Edits to a nanobody against 3-hydroxydecanoyl-[acyl-carrier-protein] dehydratase

The target is 3-hydroxydecanoyl-[acyl-carrier-protein] dehydratase from Pseudomonadota, an enzyme of bacterial fatty acid synthesis. Its site is a stretch of strands and adjoining loops rich in polar and charged residues, and the binder is a 115-residue nanobody. Structures and binding effects all come from a model, with nothing measured by assay.

Target sequence: MVDKRNSYKKEDLDASGRGKLFGENGPPLPSGNMLMMDRITTMTESGGNYDKGFIEAEFDIKPDLWFFSCHFTNDPVMPGCLGLDAMWQLVGFYLGWLGGKGKGRALGVGEVKFTGQVLPTAKKVTYRIHLKRVINRKLIMGVADGEVLVDDKCIYTAKDLKVGLFQDTSSF

Starting nanobody: QVQLQESGGGLVQAGGSLRLSCAASGSTVIGKLVTWYRQAPGKQREWVATMSKRGKISYASSVEGRFTLSRDNAKNTVYLQMNSLKPEDTAVYYCNLYVDLTVYWGQGTQVTVSS

In silico complex, binder last:
């Protein structure tokens, strides 16, 4: 039985990474350095641009985050792909939040635009996910649009983020 | 420039009611995502209620049945009617508005519920 809350703290997200949030067969979030958010501040089955679900999550930016030292040496910037992955992480989390079972896999994205950057001097990244469709049959799949904001200004947009939950991933 | 002004906060006894207002200038609230959050001292900001772009309203489970979100289009204002208030509702209440790829926040209004 999924504990369906409207918000989650870092401890909860870490528990998800250990497979300890959405039950035995629920999809986990990444753990450790690949977990790209510190908290979920809003989680709803309605709302968003399509009135079909909405997620807001936050990631605190600090100069000592792992990627700033290596991406790039003497030119630190958060990789855009980590923001994109964070949005997929949240779509997968939403599917588990609805009670979906299986292993999460990103299936694709339509359009992604990067129009700004996250520097070590930023305070906070915010992710917003607008669910468009959830398919709940043999394959559980979510389709959403997403935004990444740095200090309240949108710097990435994504259309048609797609994530599926799979019982068997051997055929990938 | 988009600006938001919250008002209507104050001190109220448990079981009482308050109506908060979020008045917008520089953008209409019609067809926009408008959200109320609250934050108590030392706690993470908590989602309270959202009016979607199509006007559908969602509430956090902690306030559902007690709080009501509404909009007055002529006044370009969103209201949060708070009934059956509890000491746990004590917080600064903020509204925000998402317009043109930017989130705009008001300054907040204090709600204090005494037991």
């Amino acid at each position: 039985m999924v504990d369906k809350r409207n918000s989650y703290k870092k401890e909860d997200l870490d528990a998800s990474g250990r497979g300890k949030l959405f039950g035995e067969n629920g999809p986990p979030l990444p753990s450790g350095n690949m977990l790209m958010m510190d908290r979920i501040t809003t989680m709803t089955e309605s709302g968003g641009n399509y009135d079909k679900g909405f997620i807001e999550a936050e990631f605190d930016i600090k100069p000592d985050l792992w990627f700033f030292s290596c991406h790039f040496t003497n030119d630190p910037v958060m990789p855009g792909c980590l923001g994109l992955d964070a949005m997929w992480q949240l779509v997968g989390f939403y599917l588990g939040w609805l009670g979906g079972k299986g292993k999460g896999r990103a299936l694709g994205v339509g359009e992604v635009k990067f129009t700004g950057q996250v520097l070590p001097t930023a305070k906070k990244v915010t992710y917003r996910i607008h669910l468009k469709r959830v398919i709940n049959r043999k394959l559980i799949m979510g389709v959403a649009d997403g935004e990444v904001l740095v200090d309240d200004k949108c710097i990435y947009t994504a259309k048609d983020l797609k994530v599926g939950l799979f019982q068997d991933t051997s055929s990938f | 420039q988009v600006q938001l002004q919250e008002s209507g906060g104050g001190l109220v006894q448990a079981g009482g009611s308050l109506r908060l207002s979020c008045a917008a200038s520089g953008s209409t609230v019609i067809g926009k995502l408008v959200t109320w959050y609250r934050q108590a001292p030392g706690k993470q900001r908590e989602w309270v209620a959202t009016m979607s772009k199509r006007g559908k309203i969602s509430y956090a489970s902690s306030v559902e049945g007690r709080f009501t979100l509404s909009r007055d289009n002529a006044k370009n204002t969103v209201y949060l009617q708070m009934n059956s208030l509890k000491p746990e509702d004590t917080a600064v209440y903020y509204c925000n508005l998402y317009v043109d790829l930017t989130v705009y926040w008001g300054q907040g209004t204090q709600v204090t519920v005494s037991s």

Numbering runs sequentially along each chain and follows no antibody scheme. Each mutant is compared with the reference, the best design up to that point.

The first mutant changes binder valine 103 to tyrosine in CDR3. The valine rests against target Asp152, and their backbones share a hydrogen bond. Predicted affinity decreases sharply. No reliable binding pose emerges, so the cause is uncertain, but the ring may be too bulky for such a close backbone approach.

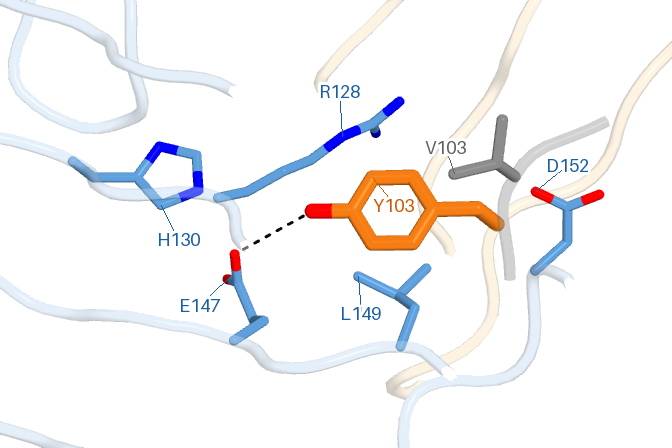
Valine 103 to tyrosine near target Arg128, Glu147, Leu149 and Asp152, with the old side chain gray, the new one orange and target residues blue. In every panel, a dashed line is a polar contact in that particular model; the discussion ignores those that don't recur across predictions.

In CDR2, binder Ser52 hydrogen-bonds to target Asp51. The edit of serine 52 to glutamate ranks far lower. The model cannot place this mutant with confidence; plausibly, a longer side chain cannot reproduce the short hydrogen bond, and its charge would also repel the aspartate.

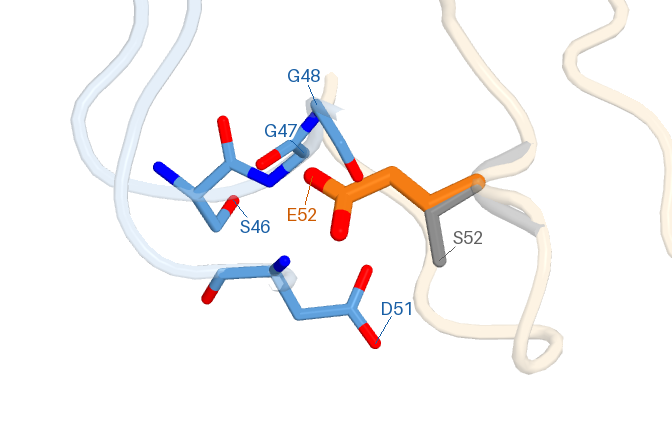
Serine 52 to glutamate, laid onto the reference pose beside target Ser46, Gly47, Gly48 and Asp51.

Leucine 101 to glycine removes a CDR3 side chain that lies against target Cys154, where the two backbones also hydrogen-bond. Predicted affinity is essentially unchanged. The backbone bond survives, while the packing and a salt bridge from binder Arg45 to target Glu58 disappear, suggesting that the leucine side chain contributes little.

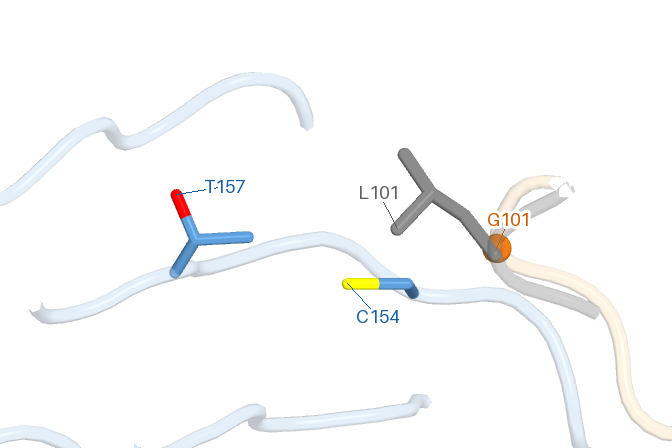
Leucine 101 to glycine beside target Cys154 and Thr157.

The next mutant combines leucine 33 to glutamate in CDR1 with lysine 56 to arginine in CDR2. The leucine only grazes target Arg128, and the lysine lies against target Ser46 and Asp51. Together the edits are predicted to boost binding greatly, and both enter the reference. Glu33 forms a salt bridge with Arg128, Arg56 keeps only the Asp51 contact, and binder Arg54 gains a hydrogen bond to the backbone of target Asn49. The new charge pair is an attractive explanation, though this mutant alone cannot separate the edits.

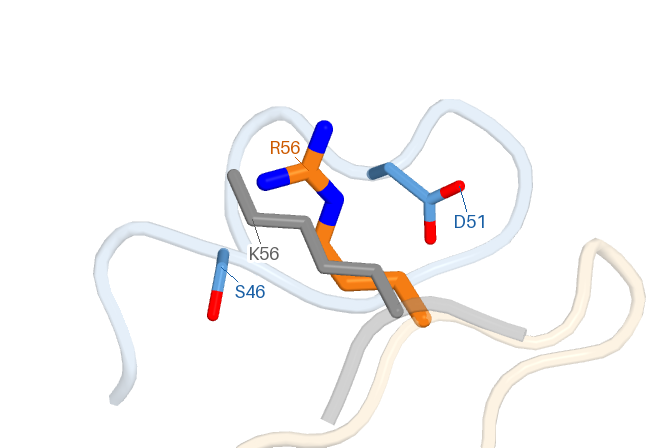
Lysine 56 to arginine beside target Ser46 and Asp51.

Binder Ser58 in CDR2 now makes only marginal contact with target Ser46. Changing serine 58 to arginine is predicted to weaken binding. The arginine hydrogen-bonds to Ser46, but binder Ser52 loses its bond to target Asp51, so the new bond probably displaces a more useful one.

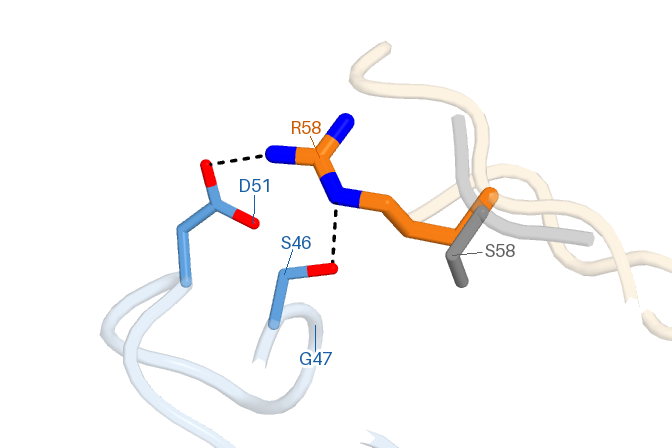
Serine 58 to arginine near target Ser46, Gly47 and Asp51.

Tyrosine 98 to glutamate and valine 103 to aspartate are made together in CDR3. The tyrosine packs against target Arg128 and Glu147 and hydrogen-bonds to the latter, while the valine pairs with target Asp152. This mutant ranks much lower. It yields no dependable pose, and neither edit can be singled out, although each would bring negative charge toward an acidic target residue.

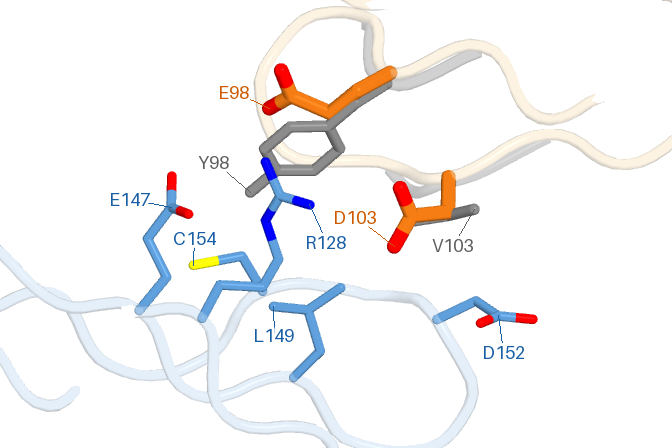
Tyrosine 98 to glutamate and valine 103 to aspartate, laid onto the reference pose near target Arg128, Glu147, Leu149 and Asp152.

Lysine 53 to asparagine alters a CDR2 residue that just brushes target Asn49. The mutant ranks level with the reference, which is kept. Asn53 hydrogen-bonds to Asn49, but such a bond may gain little over those both residues could make with water.

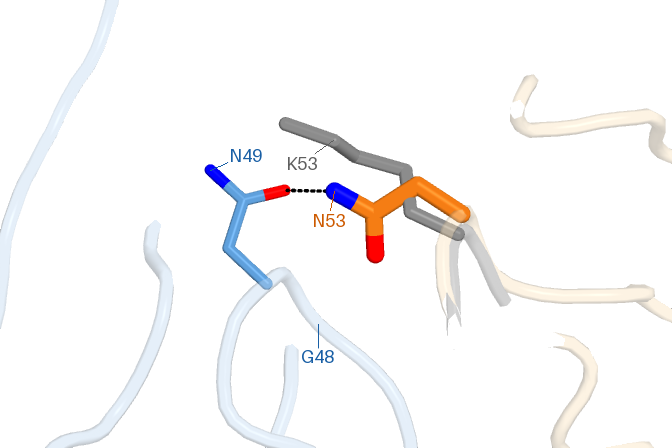
Lysine 53 to asparagine beside target Gly48 and Asn49.

Tyrosine 98 to isoleucine, made alone, replaces the binder ring that contacts target Arg128 and Glu147. Predicted affinity decreases steeply. The isoleucine scarcely reaches Arg128 and loses Glu147, and a new contact between binder Arg56 and target Ser46 does not compensate. The site appears to need the tyrosine's flat ring, its hydroxyl or both.

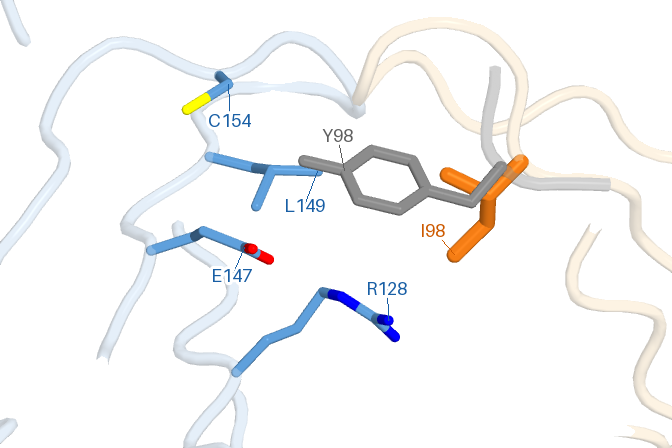
Tyrosine 98 to isoleucine among target Arg128, Glu147, Leu149 and Cys154.

Leucine 101 to tyrosine enlarges the binder side chain lying on target Cys154. Predicted binding stays about the same. The tyrosine retains both the packing and the backbone bond, and its extra bulk finds no new partner.

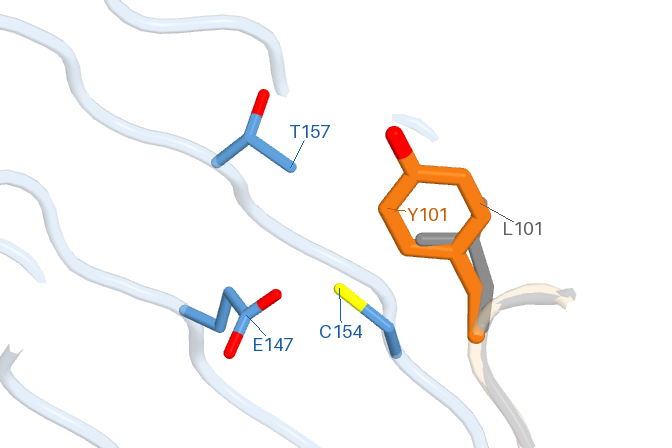
Leucine 101 to tyrosine near target Glu147, Cys154 and Thr157.

Leucine 101 to aspartate puts a charge at that same contact with Cys154. The ranking hardly moves, and leucine stays. Asp101 keeps the backbone bond and trades its packing on Cys154 for contact and a salt bridge with target Lys153, while binder Tyr98 gains contact with target Leu149. The cost of stripping water from the charges may cancel the benefit.

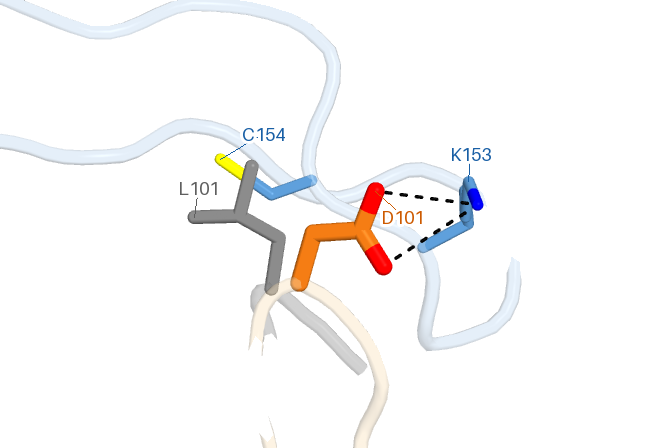
Leucine 101 to aspartate beside target Lys153 and Cys154.

Serine 52 to lysine places a positive charge on the binder where the serine hydrogen-bonds to target Asp51. The edit is predicted to diminish binding severely. The lysine lies against target Gly48 instead of pairing with the aspartate, and binder Arg54 loses its bond to target Asn49. Since long side chains of either charge fare poorly here, size and bonding geometry probably matter more than charge.

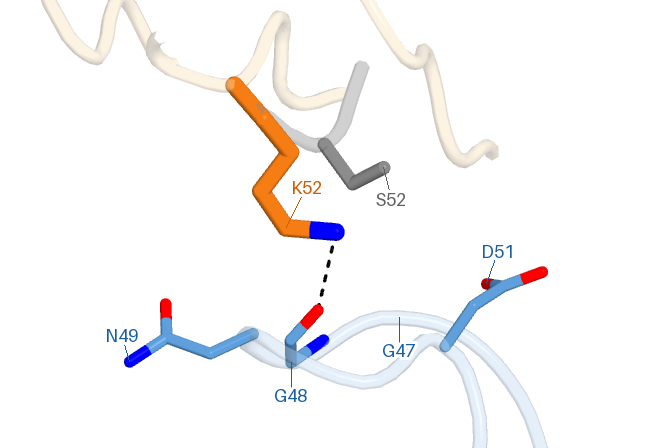
Serine 52 to lysine near target Gly47, Gly48, Asn49 and Asp51.

Binder Arg56 rests against target Asp51. With arginine 56 to histidine, predicted affinity increases, and this mutant becomes the reference. His56 packs against both Asp51 and target Ser46 and hydrogen-bonds to the serine. A compact polar ring seems to fit this loop better than a long, flexible chain.

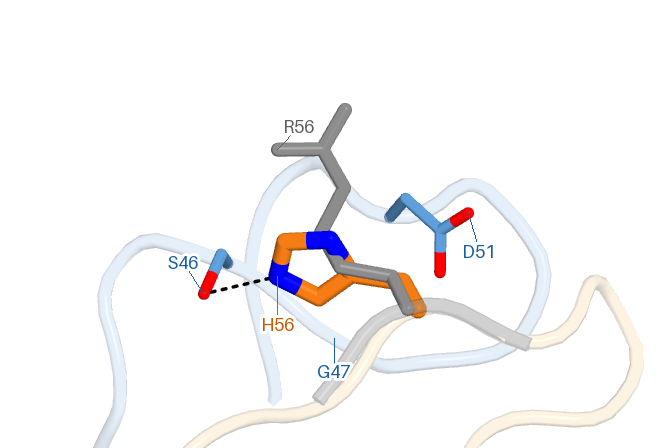
Arginine 56 to histidine beside target Ser46, Gly47 and Asp51.

Glutamate 33 to leucine restores the starting binder residue in place of the one salt-bridged to target Arg128. This is predicted to weaken binding greatly, so glutamate is retained. The leucine barely meets Arg128, and binder Tyr98 also loses its packing there. This isolates position 33 and suggests that the glutamate supplied much of the earlier double mutant's gain, perhaps partly by holding the arginine against the tyrosine.

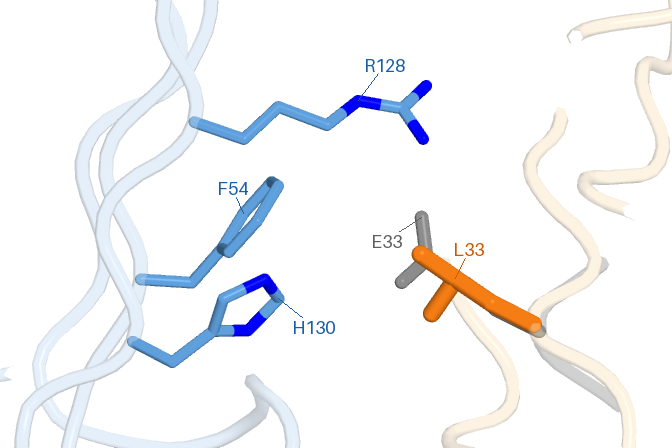
Glutamate 33 to leucine near target Phe54, Arg128 and His130.

Leucine 101 to proline constrains the binder backbone where the leucine packs and pairs with target Cys154. The mutant ranks lower. Pro101 keeps the backbone bond and leans on target Lys153, while binder Arg54 loses contact with target Asp51. These contacts do not clearly explain the drop, though proline's rigidity may strain a loop that accepts glycine, tyrosine and aspartate.

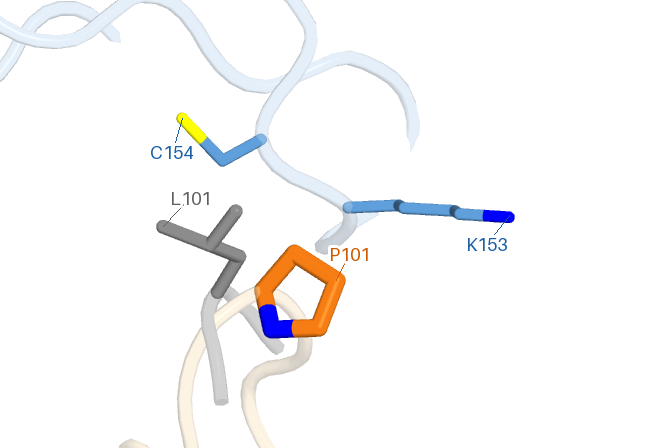
Leucine 101 to proline beside target Lys153 and Cys154.

Arginine 54 to aspartate is paired with valine 103 to phenylalanine. The binder's arginine bonds to the backbone of target Asn49 and lies against Tyr50 and Asp51, while its valine pairs with target Asp152. Predicted affinity decreases markedly. No trustworthy pose results, and either edit could be responsible: the aspartate may repel Asp51, and the phenylalanine may crowd the site as tyrosine seemed to.

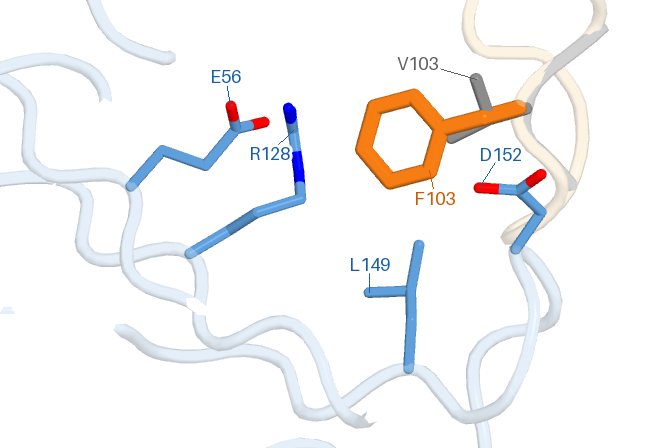
Valine 103 to phenylalanine, laid onto the reference pose near target Glu56, Arg128, Leu149 and Asp152.

The best design overall carries two net edits, leucine 33 to glutamate and lysine 56 to histidine. It ranks far higher than the start, and its interface is predicted with confidence.

Final nanobody: QVQLQESGGGLVQAGGSLRLSCAASGSTVIGKEVTWYRQAPGKQREWVATMSKRGHISYASSVEGRFTLSRDNAKNTVYLQMNSLKPEDTAVYYCNLYVDLTVYWGQGTQVTVSS

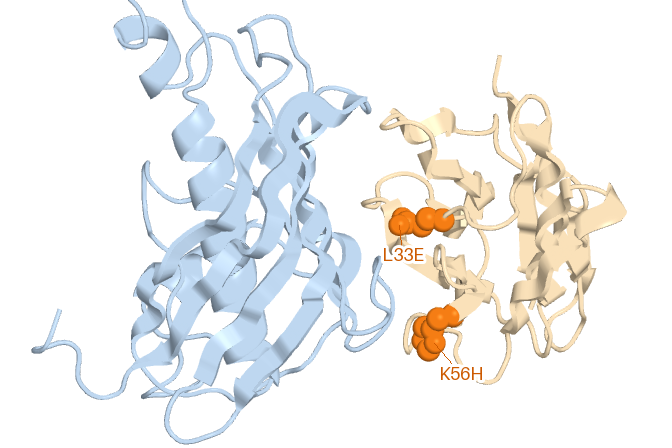
The final complex, with the target pale blue, the binder pale orange and side chains that differ from the start as orange spheres.

Against this target, the predictions favor an acidic side chain at binder position 33 facing target Arg128, with Tyr98 packing on that arginine and bonding to Glu147. At the target loop from Ser46 to Asp51, they favor a small hydrogen-bonding residue at 52, histidine at 56 and serine over arginine at 58. CDR3 pairs backbones with target Asp152 and Cys154, with compact valine preferred at 103 and varied side chains tolerated at 101. Binder Arg54 contributes contacts but was never edited alone, and the framework contacts of Tyr37, Gln44, Arg45, Trp47, Ser61 and Trp105 remain untested. The predictions disfavor long side chains at 52, a bulky ring at 103, proline at 101 and giving up either Glu33 or Tyr98.